The target was a GntR-family transcriptional regulator, possibly represented here by only one of its domains. Proteins of this family are bacterial regulators that bind DNA and control gene expression. The binder was a minibinder of 94 residues. The target chain comes first, then the binder from which the work began.

Target sequence: MIEYRIDRRNGVATYLQIVQQTKQALRLGLLEPGDKLPTAREVVEATAVNANTVLKAYRELEREGLAEGRRGMGTFIRGTLGRGSADSALRAELTAWADRAHAEGLDRDDMTALFTSVTEERFATNSANNNGNNNGTDRPDRGDEER

Starting binder sequence: SEKERRLAEGIAQAIFLFGFVLNRLREKAEAYGLSEAQLQEVLAEATRDFARWLAAKIARGEITQEEIEDFIRGSLRRGVRALREYLAAKLAAQ

Structure prediction before any mutation:
Amino acid sequence: MIEYRIDRRNGVATYLQIVQQTKQALRLGLLEPGDKLPTAREVVEATAVNANTVLKAYRELEREGLAEGRRGMGTFIRGTLGRGSADSALRAELTAWADRAHAEGLDRDDMTALFTSVTEERFATNSANNNGNNNGTDRPDRGDEER
Amino acid sequence: SEKERRLAEGIAQAIFLFGFVLNRLREKAEAYGLSEAQLQEVLAEATRDFARWLAAKIARGEITQEEIEDFIRGSLRRGVRALREYLAAKLAAQ
């Protein structure tokens, strides 16, 4: 279960420190979808922050799509593809890629084929030593830096 | 000095996050039903890797946020892989 470290003298609002540390743990893989966050009582006991501050932090995580309340069970981490979640940076990168590809003359089918080829290559190299690299899913005609 | 203060802050953050790595590995080992000896072997190797990495950063006199996060992510991934290898061996013996 995540533990929070609160510094009352660093100029950052206490609830925001809880939010920031939760997001860092998600980014690093230390928290995973389905993990339970500590109760407000547990956080108060560990950090001496006000319970309302903890609840404010958890409401902010819920608003960002990173957490959800489950009736009678507490607050849990949602999937990484939640609304306004930690995957916003990856969405921005993918958007920038799509804009550049469009500017370079690729249409929708071209972009889909390129994305599929790249992802298939990544999973082919992730197939531990079975039949070598991907059998024929590699398409050289679309041309990227990997070929 | 300012350089010494930044280094001290980086060390403190690295130690805090590495503590979280150890806690996460312990939780996974318990969920996998591994022995205390198997868990302690994984934790000991992770701790040796952390100590070696941290000593190198201290000797350089500088540690960046990116370096801390890269090490933590890698340490967690390697530790979980080691635990999963023990789980696979346990299941094969059943």

The site on the target combined two kinds of surface. Helical residues Gln21, Gln24, Arg27 and Leu28 formed one part, and loop residues formed the rest: Met1 to Arg5 at the start of the chain, then Gly29, Leu30, Glu32 and Asp35. A binder therefore met greasy patches (Met1, Ile2, Leu28, Leu30) close to both basic and acidic groups.

The starting binder used two helices. On helix 1, Phe16 lay against target Arg5, Phe20 covered Met1, Ile2 and Leu30, Arg24 formed salt bridges with Glu32 and Asp35, and Lys28 formed another with Glu32. On helix 3, Glu69 paired with target Arg27 and hydrogen-bonded to Gln24, while Arg73 and Leu76 lay along Leu28, Gly29 and Leu30. Structures and outcomes alike were computed, not measured, so every binding effect below is a prediction that may prove mistaken.

The first variant carried the mutation Arg73 to Met, on helix 3. It was computed to be unfavorable, so the current lead kept Arg73. Arg73 had rested on target Leu28, and Met73 did the same, so its own contact does not explain the loss. The binder's pose shifted, however, and Leu76 gave up its contact with Gly29, which may have contributed.

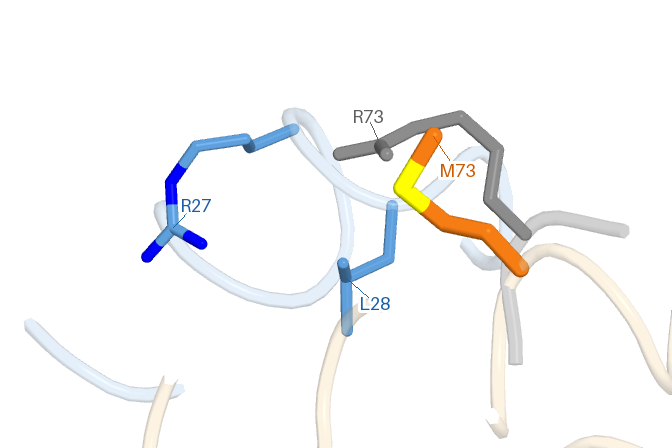
Arg73 to Met beside target Arg27 and Leu28, with the old side chain in gray, the new one in orange and the target's residues in blue. Here and below, any dashes link polar atoms that lie close in one sampled model; some don't hold up in repeat predictions, and the text doesn't count them.

The next variant changed helix 1 with the mutation Leu17 to Ala. The result was a large predicted loss, and Leu17 stayed. In the current lead, Leu17 made only light contact with target Gln24, Leu28 and Leu30. The model offered no reliable placement for the variant, so its new contacts cannot be read. Ala is much smaller, and probably left this partly greasy spot underfilled.

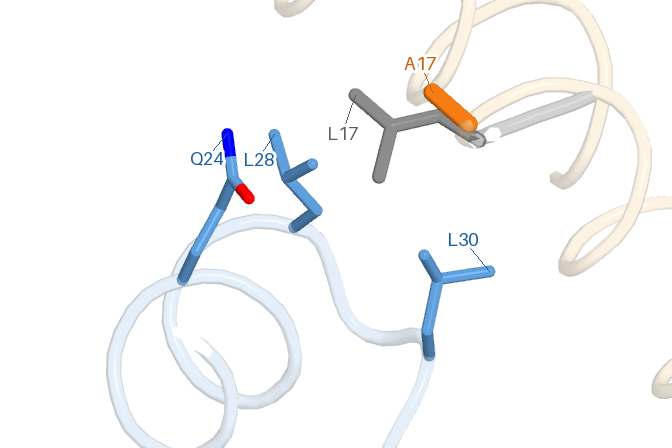
Leu17 to Ala, laid onto the earlier design's pose, near target Gln24, Leu28 and Leu30.

Another variant paired Arg24 to Asn on helix 1 with Gln65 to Met on helix 3. It was inferior by the score, and neither mutation was kept. Arg24 had held salt bridges to target Glu32 and Asp35; Gln65 had only brushed Gln24. The variant's pose was not trustworthy. Asn carries no charge to offer the two acids, a likely handicap, but the pair does not show how much each mutation cost.

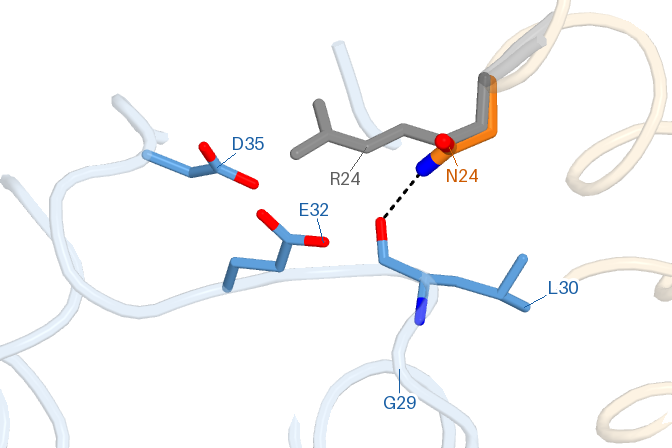
Arg24 to Asn near target Gly29, Leu30, Glu32 and Asp35.

A single mutation then addressed the same helix 1 position: Arg24 to Gln. Predicted affinity was much lower, and the current lead again kept Arg24. No dependable pose emerged for Gln24 of the binder. Gln is polar but neutral, so it presumably could not replace the salt bridges from Arg24 to target Glu32 and Asp35.

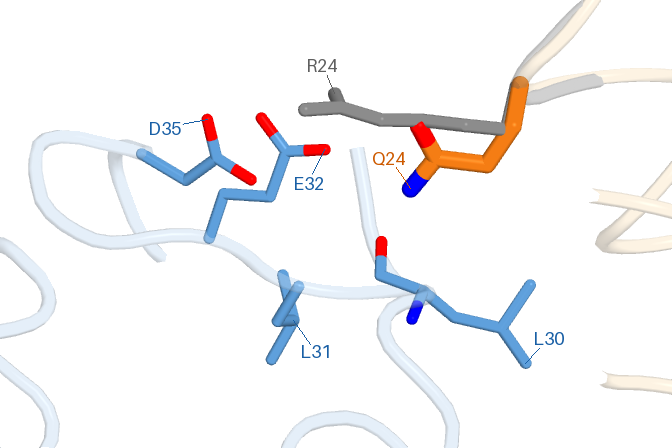
Arg24 to Gln, laid onto the earlier design's pose, near target Leu30, Leu31, Glu32 and Asp35.

One turn further along helix 1, a variant carried Lys28 to Glu. This was computed to be unfavorable, and Lys28 remained. The lysine had formed a salt bridge with target Glu32. With Glu28 the binder had no firmly predicted pose. Reversing the charge set an acid near an acid, and repulsion is a reasonable guess at the cause.

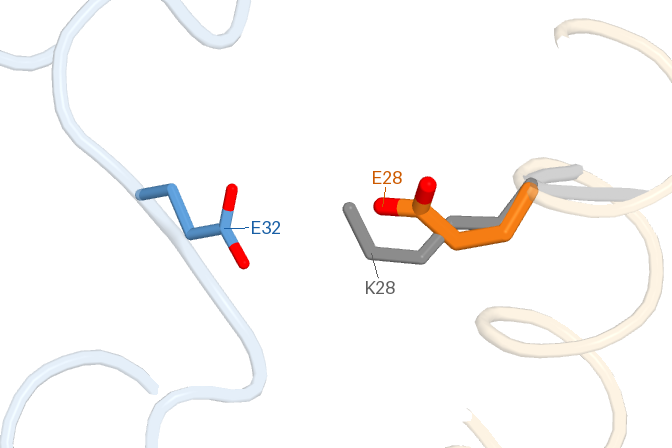
Lys28 to Glu, laid onto the earlier design's pose, with target Glu32.

On helix 3, the mutation Glu69 to Leu was tried. It brought a large predicted loss and was not carried forward. Glu69 had done several jobs at once: a hydrogen bond to target Gln24, a salt bridge with Arg27 and contact with Leu28. The model could not place the variant with confidence. Leu could still suit the greasy neighbor, but it has no charge for Arg27, which probably mattered more.

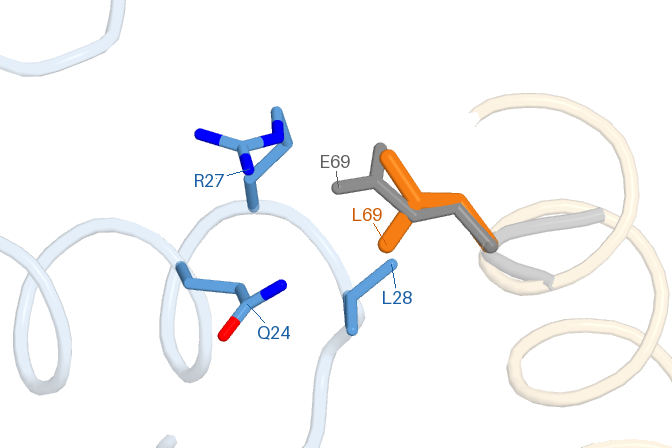
Glu69 to Leu, laid onto the earlier design's pose, near target Gln24, Arg27 and Leu28.

Arg24 to Lys gave a variant with a different basic residue on helix 1. Its predicted affinity was essentially unchanged, so the current lead stayed as it was, with Arg24. Lys24 reproduced the old contacts, lying against target Glu32 and forming salt bridges with both Glu32 and Asp35. Keeping the positive charge likely accounts for the match.

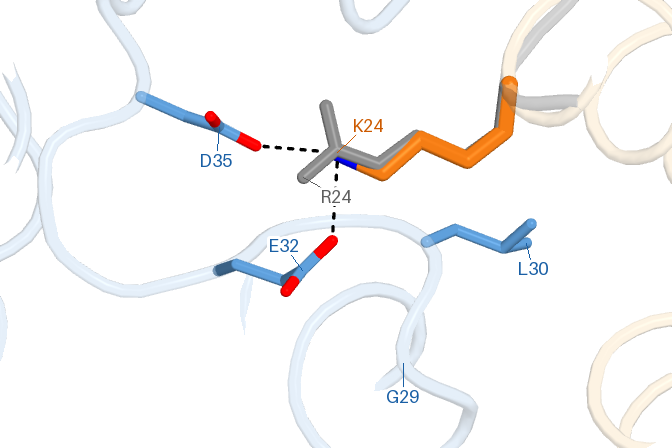
Arg24 to Lys, with the old binder laid onto the new pose, near target Gly29, Leu30, Glu32 and Asp35.

Two helix 1 mutations were then combined, Gln13 to Lys and Arg24 to Tyr. The variant was far inferior by the score, and both original residues were retained. Gln13 had touched target Gln24 only lightly, whereas Arg24 held the salt bridges to Glu32 and Asp35. The new pose was too uncertain to interpret. Tyr brings an aromatic ring but no positive charge, a plausible weakness there, though the share due to Lys13 is unknown.

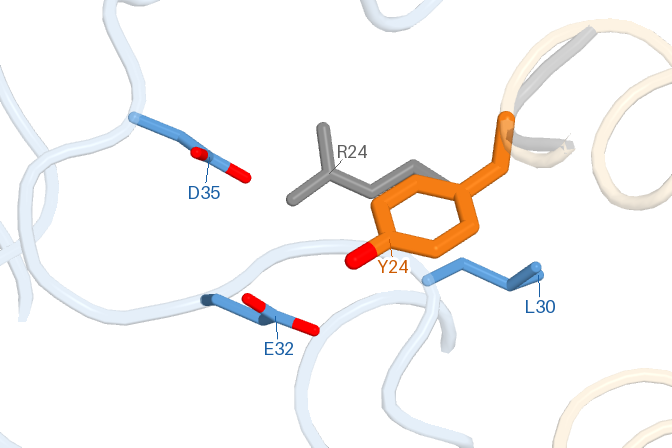
Arg24 to Tyr, laid onto the earlier design's pose, near target Leu30, Glu32 and Asp35.

A further variant returned to helix 1 with Leu17 to Gln. It was computed to be strongly unfavorable, and Leu17 was kept. Leu17 lightly touched target Gln24, Leu28 and Leu30, and no trustworthy pose was found for its replacement. Gln is larger than Ala but polar, so the trouble here was probably the loss of greasy character beside the two leucines.

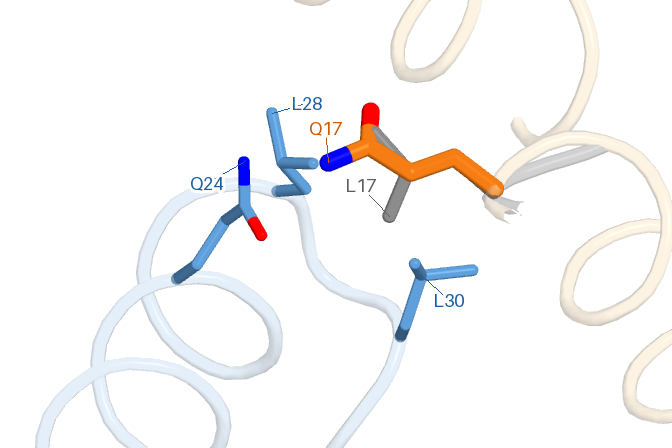
Leu17 to Gln, laid onto the earlier design's pose, near target Gln24, Leu28 and Leu30.

The mutation Phe16 to Met came next, also on helix 1. Predicted affinity fell sharply, and the current lead retained Phe16. That phenylalanine had lain against target Arg5; the position of Met16 could not be predicted reliably. Met is nonpolar and fairly large, but it lacks an aromatic ring, which may be what Arg5 favored as a neighbor.

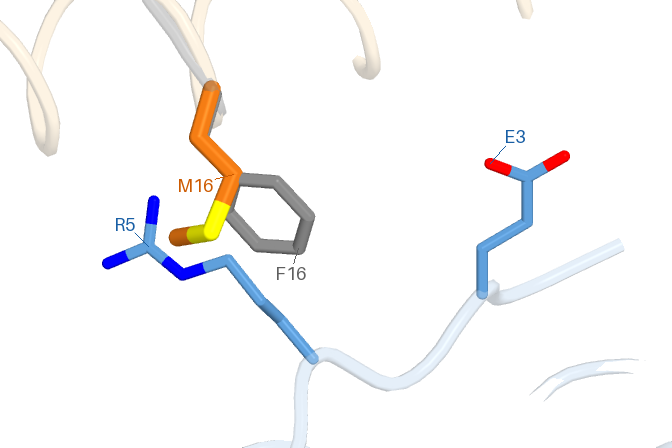
Phe16 to Met, laid onto the earlier design's pose, near target Glu3 and Arg5.

A double variant joined Gln13 to Asp on helix 1 with Leu87 to Gln on helix 3. It was a predicted gain and became the current lead, carrying both mutations forward. Gln13's light contact with target Gln24 gave way to a salt bridge between Asp13 and Arg5. Residue 87 had no steady target contact before or after. Phe20 also gained contact with Ala25. Opposite charges at Asp13 and Arg5 offer a plausible reason, but the two mutations were not tested apart.

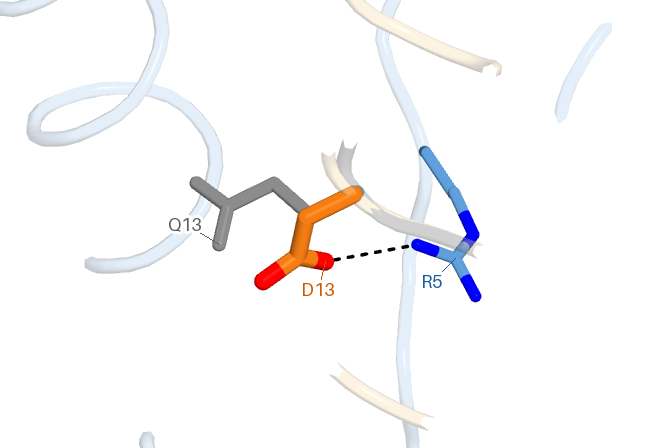
Gln13 to Asp, with the old binder laid onto the new pose, beside target Arg5.

On this new lead, a variant combined Leu17 to Gln with Arg24 to Ile, both on helix 1. A large predicted loss followed, and neither mutation was kept. Leu17 now lay firmly against target Gln24 and Leu28, and Arg24 formed its salt bridges with Glu32 and Asp35. The variant had no dependable pose. It put a polar residue beside Leu28 and a greasy one beside two acids, which looks like a double mismatch.

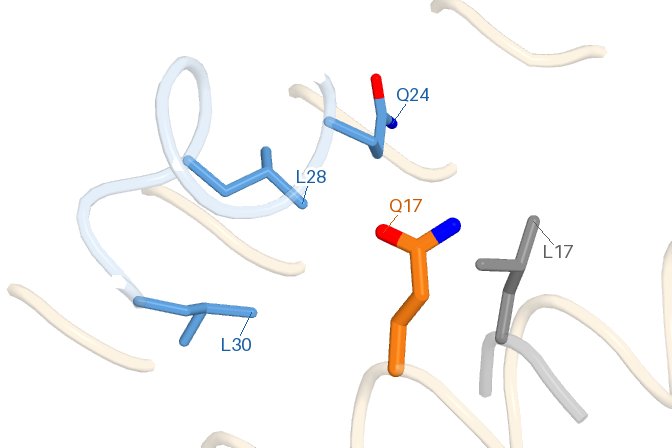
Leu17 to Gln near target Gln24, Leu28 and Leu30.

Position 16 on helix 1 was changed again, by the mutation Phe16 to His. This was superior by the score, and the variant became the current lead. Phe16 had by then rested on target Glu3, Tyr4 and Arg5. His16 kept contact with Glu3 and Arg5 and added a side-chain hydrogen bond to the backbone of Glu3, while Phe20 lost its touch on Ala25. His is both aromatic and polar, which probably suited this mixed surface.

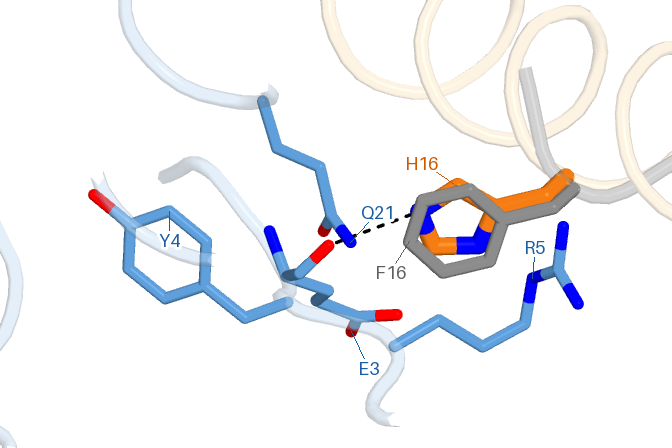
Phe16 to His near target Glu3, Tyr4, Arg5 and Gln21.

The following variant paired Lys28 to Tyr on helix 1 with Leu76 to Val on helix 3. It was computed to be strongly unfavorable, and the current lead was unchanged. Tyr28 made a hydrogen bond to target Glu32 where Lys28 had made a salt bridge. Val76 still met Leu30 but no longer reached Gly29. The lost charge and the smaller side chain may each have hurt, in proportions this pair cannot reveal.

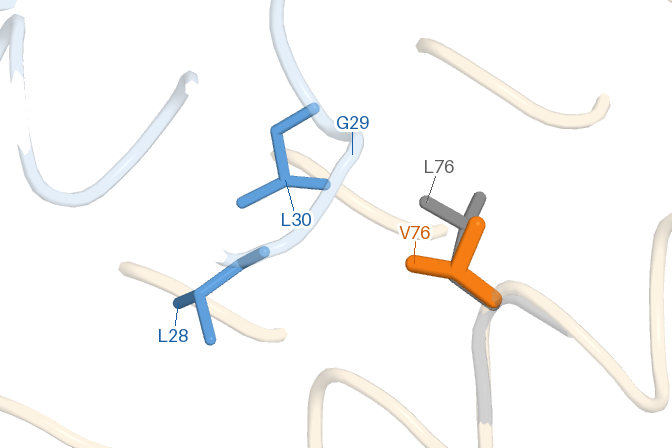
Leu76 to Val, with the old binder laid onto the new pose, near target Leu28, Gly29 and Leu30.

Asp13 to Glu and Glu27 to Leu, both on helix 1, made up another variant. Its predicted affinity was lower, and neither was adopted. Glu13 exchanged the salt bridge with target Arg5 for a hydrogen bond to Gln24. Glu27 had hydrogen-bonded to the backbone of Met1, and nonpolar Leu27 only grazed that residue. The pose shifted, and Arg24 gained contact with Glu32. The lost polar contacts probably outweighed that gain, but the blame cannot be divided.

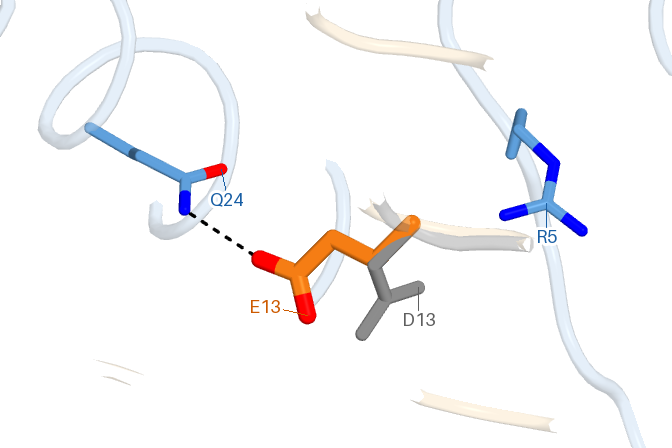
Asp13 to Glu, with the old binder laid onto the new pose, near target Arg5 and Gln24.

Leu76 to Val was then tested alone on helix 3. It was inferior by the score, and Leu76 stayed. Val76 kept target Leu30 but lost Gly29, even as Arg24 gained contact with Glu32 and Ile72 with Leu30. The shorter side chain probably covered too little. Since the earlier pair with Tyr28 had fared worse still, Tyr28 probably added to that larger loss.

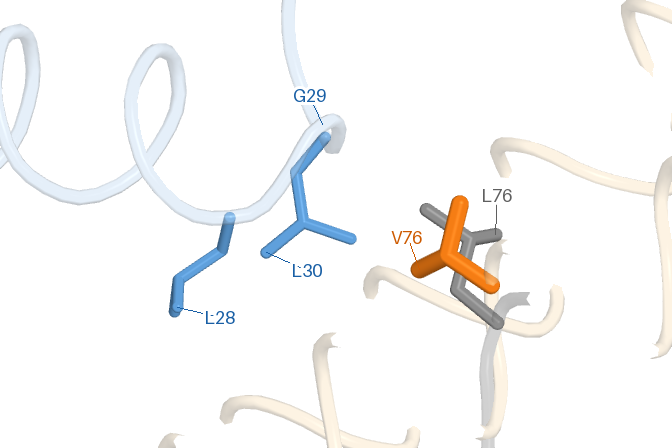
Leu76 to Val near target Leu28, Gly29 and Leu30.

The mutation Phe20 to Asn altered the middle of the helix 1 surface. It was computed to be favorable, and the variant became the current lead. Phe20 had covered target Met1, Ile2, Leu30 and Leu31. Asn20 kept only Ile2 and Leu30, but its side chain hydrogen-bonded to the backbone of Glu3. Nearby, Asn23 gained a hydrogen bond to Glu3, His16 exchanged contact with Glu3 for Tyr4, and Arg24 touched Glu32; Ile72 lost Leu28. The new polar contacts plausibly repaid the lost greasy ones.

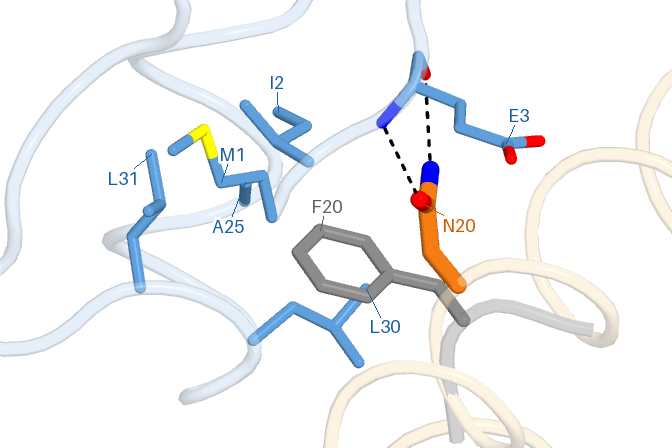
Phe20 to Asn near target Met1, Ile2, Glu3, Ala25, Leu30 and Leu31.

That variant was the overall best. It carried Asp13, His16, Asn20 and Gln87, was predicted to be far better than the starting binder, and had a confidently modelled interface.

Final binder sequence: SEKERRLAEGIADAIHLFGNVLNRLREKAEAYGLSEAQLQEVLAEATRDFARWLAAKIARGEITQEEIEDFIRGSLRRGVRALREYQAAKLAAQ

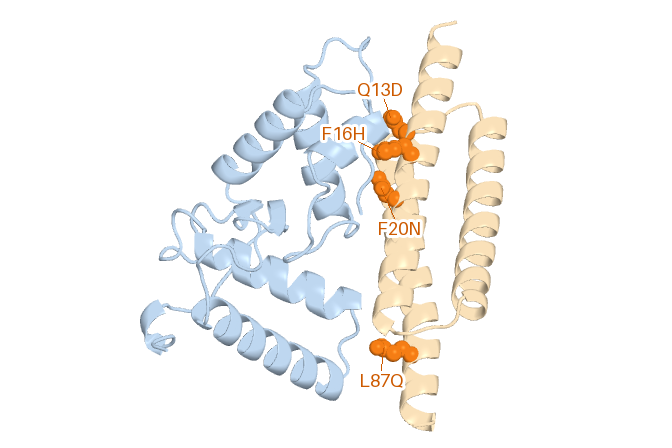
The whole final complex, with the target in pale blue, the binder in pale orange and the side chains that differ from the start shown as orange spheres.

Taken together, the predictions favored a binder that matched this target's charges, kept a few well-placed greasy contacts and met the start of the target chain with polar groups. Position 24 needed a positive charge for target Glu32 and Asp35: Arg and Lys were equivalent, Gln alone was much worse, and Asn, Tyr and Ile all lost in combination with other mutations. Lys28 served the same acidic patch, where Glu was unfavorable and Tyr probably so. On helix 3, Glu69 answered Arg27 and Gln24, and greasy Leu was a poor substitute.

Leu17 and Leu76 were the greasy contacts to preserve. Position 17 tolerated neither the smaller Ala nor the polar Gln, and position 76 favored Leu over the shorter Val. Arg73 was also better kept than changed to Met, although the contacts did not make the reason clear.

Near Met1 to Arg5, more grease was not the answer. Position 16 favored an aromatic side chain, with polar His ahead of Phe and Met far behind, and position 20 favored Asn over Phe. An acid at position 13 looked promising opposite Arg5, with Asp the better-supported choice, but it was only ever tested alongside other mutations. The same caution applies to keeping Glu27 for the backbone of Met1. What to avoid, on these predictions, is neutralizing or reversing the charges that face Arg27, Glu32 and Asp35, or trimming the leucines that cover Leu28, Gly29 and Leu30.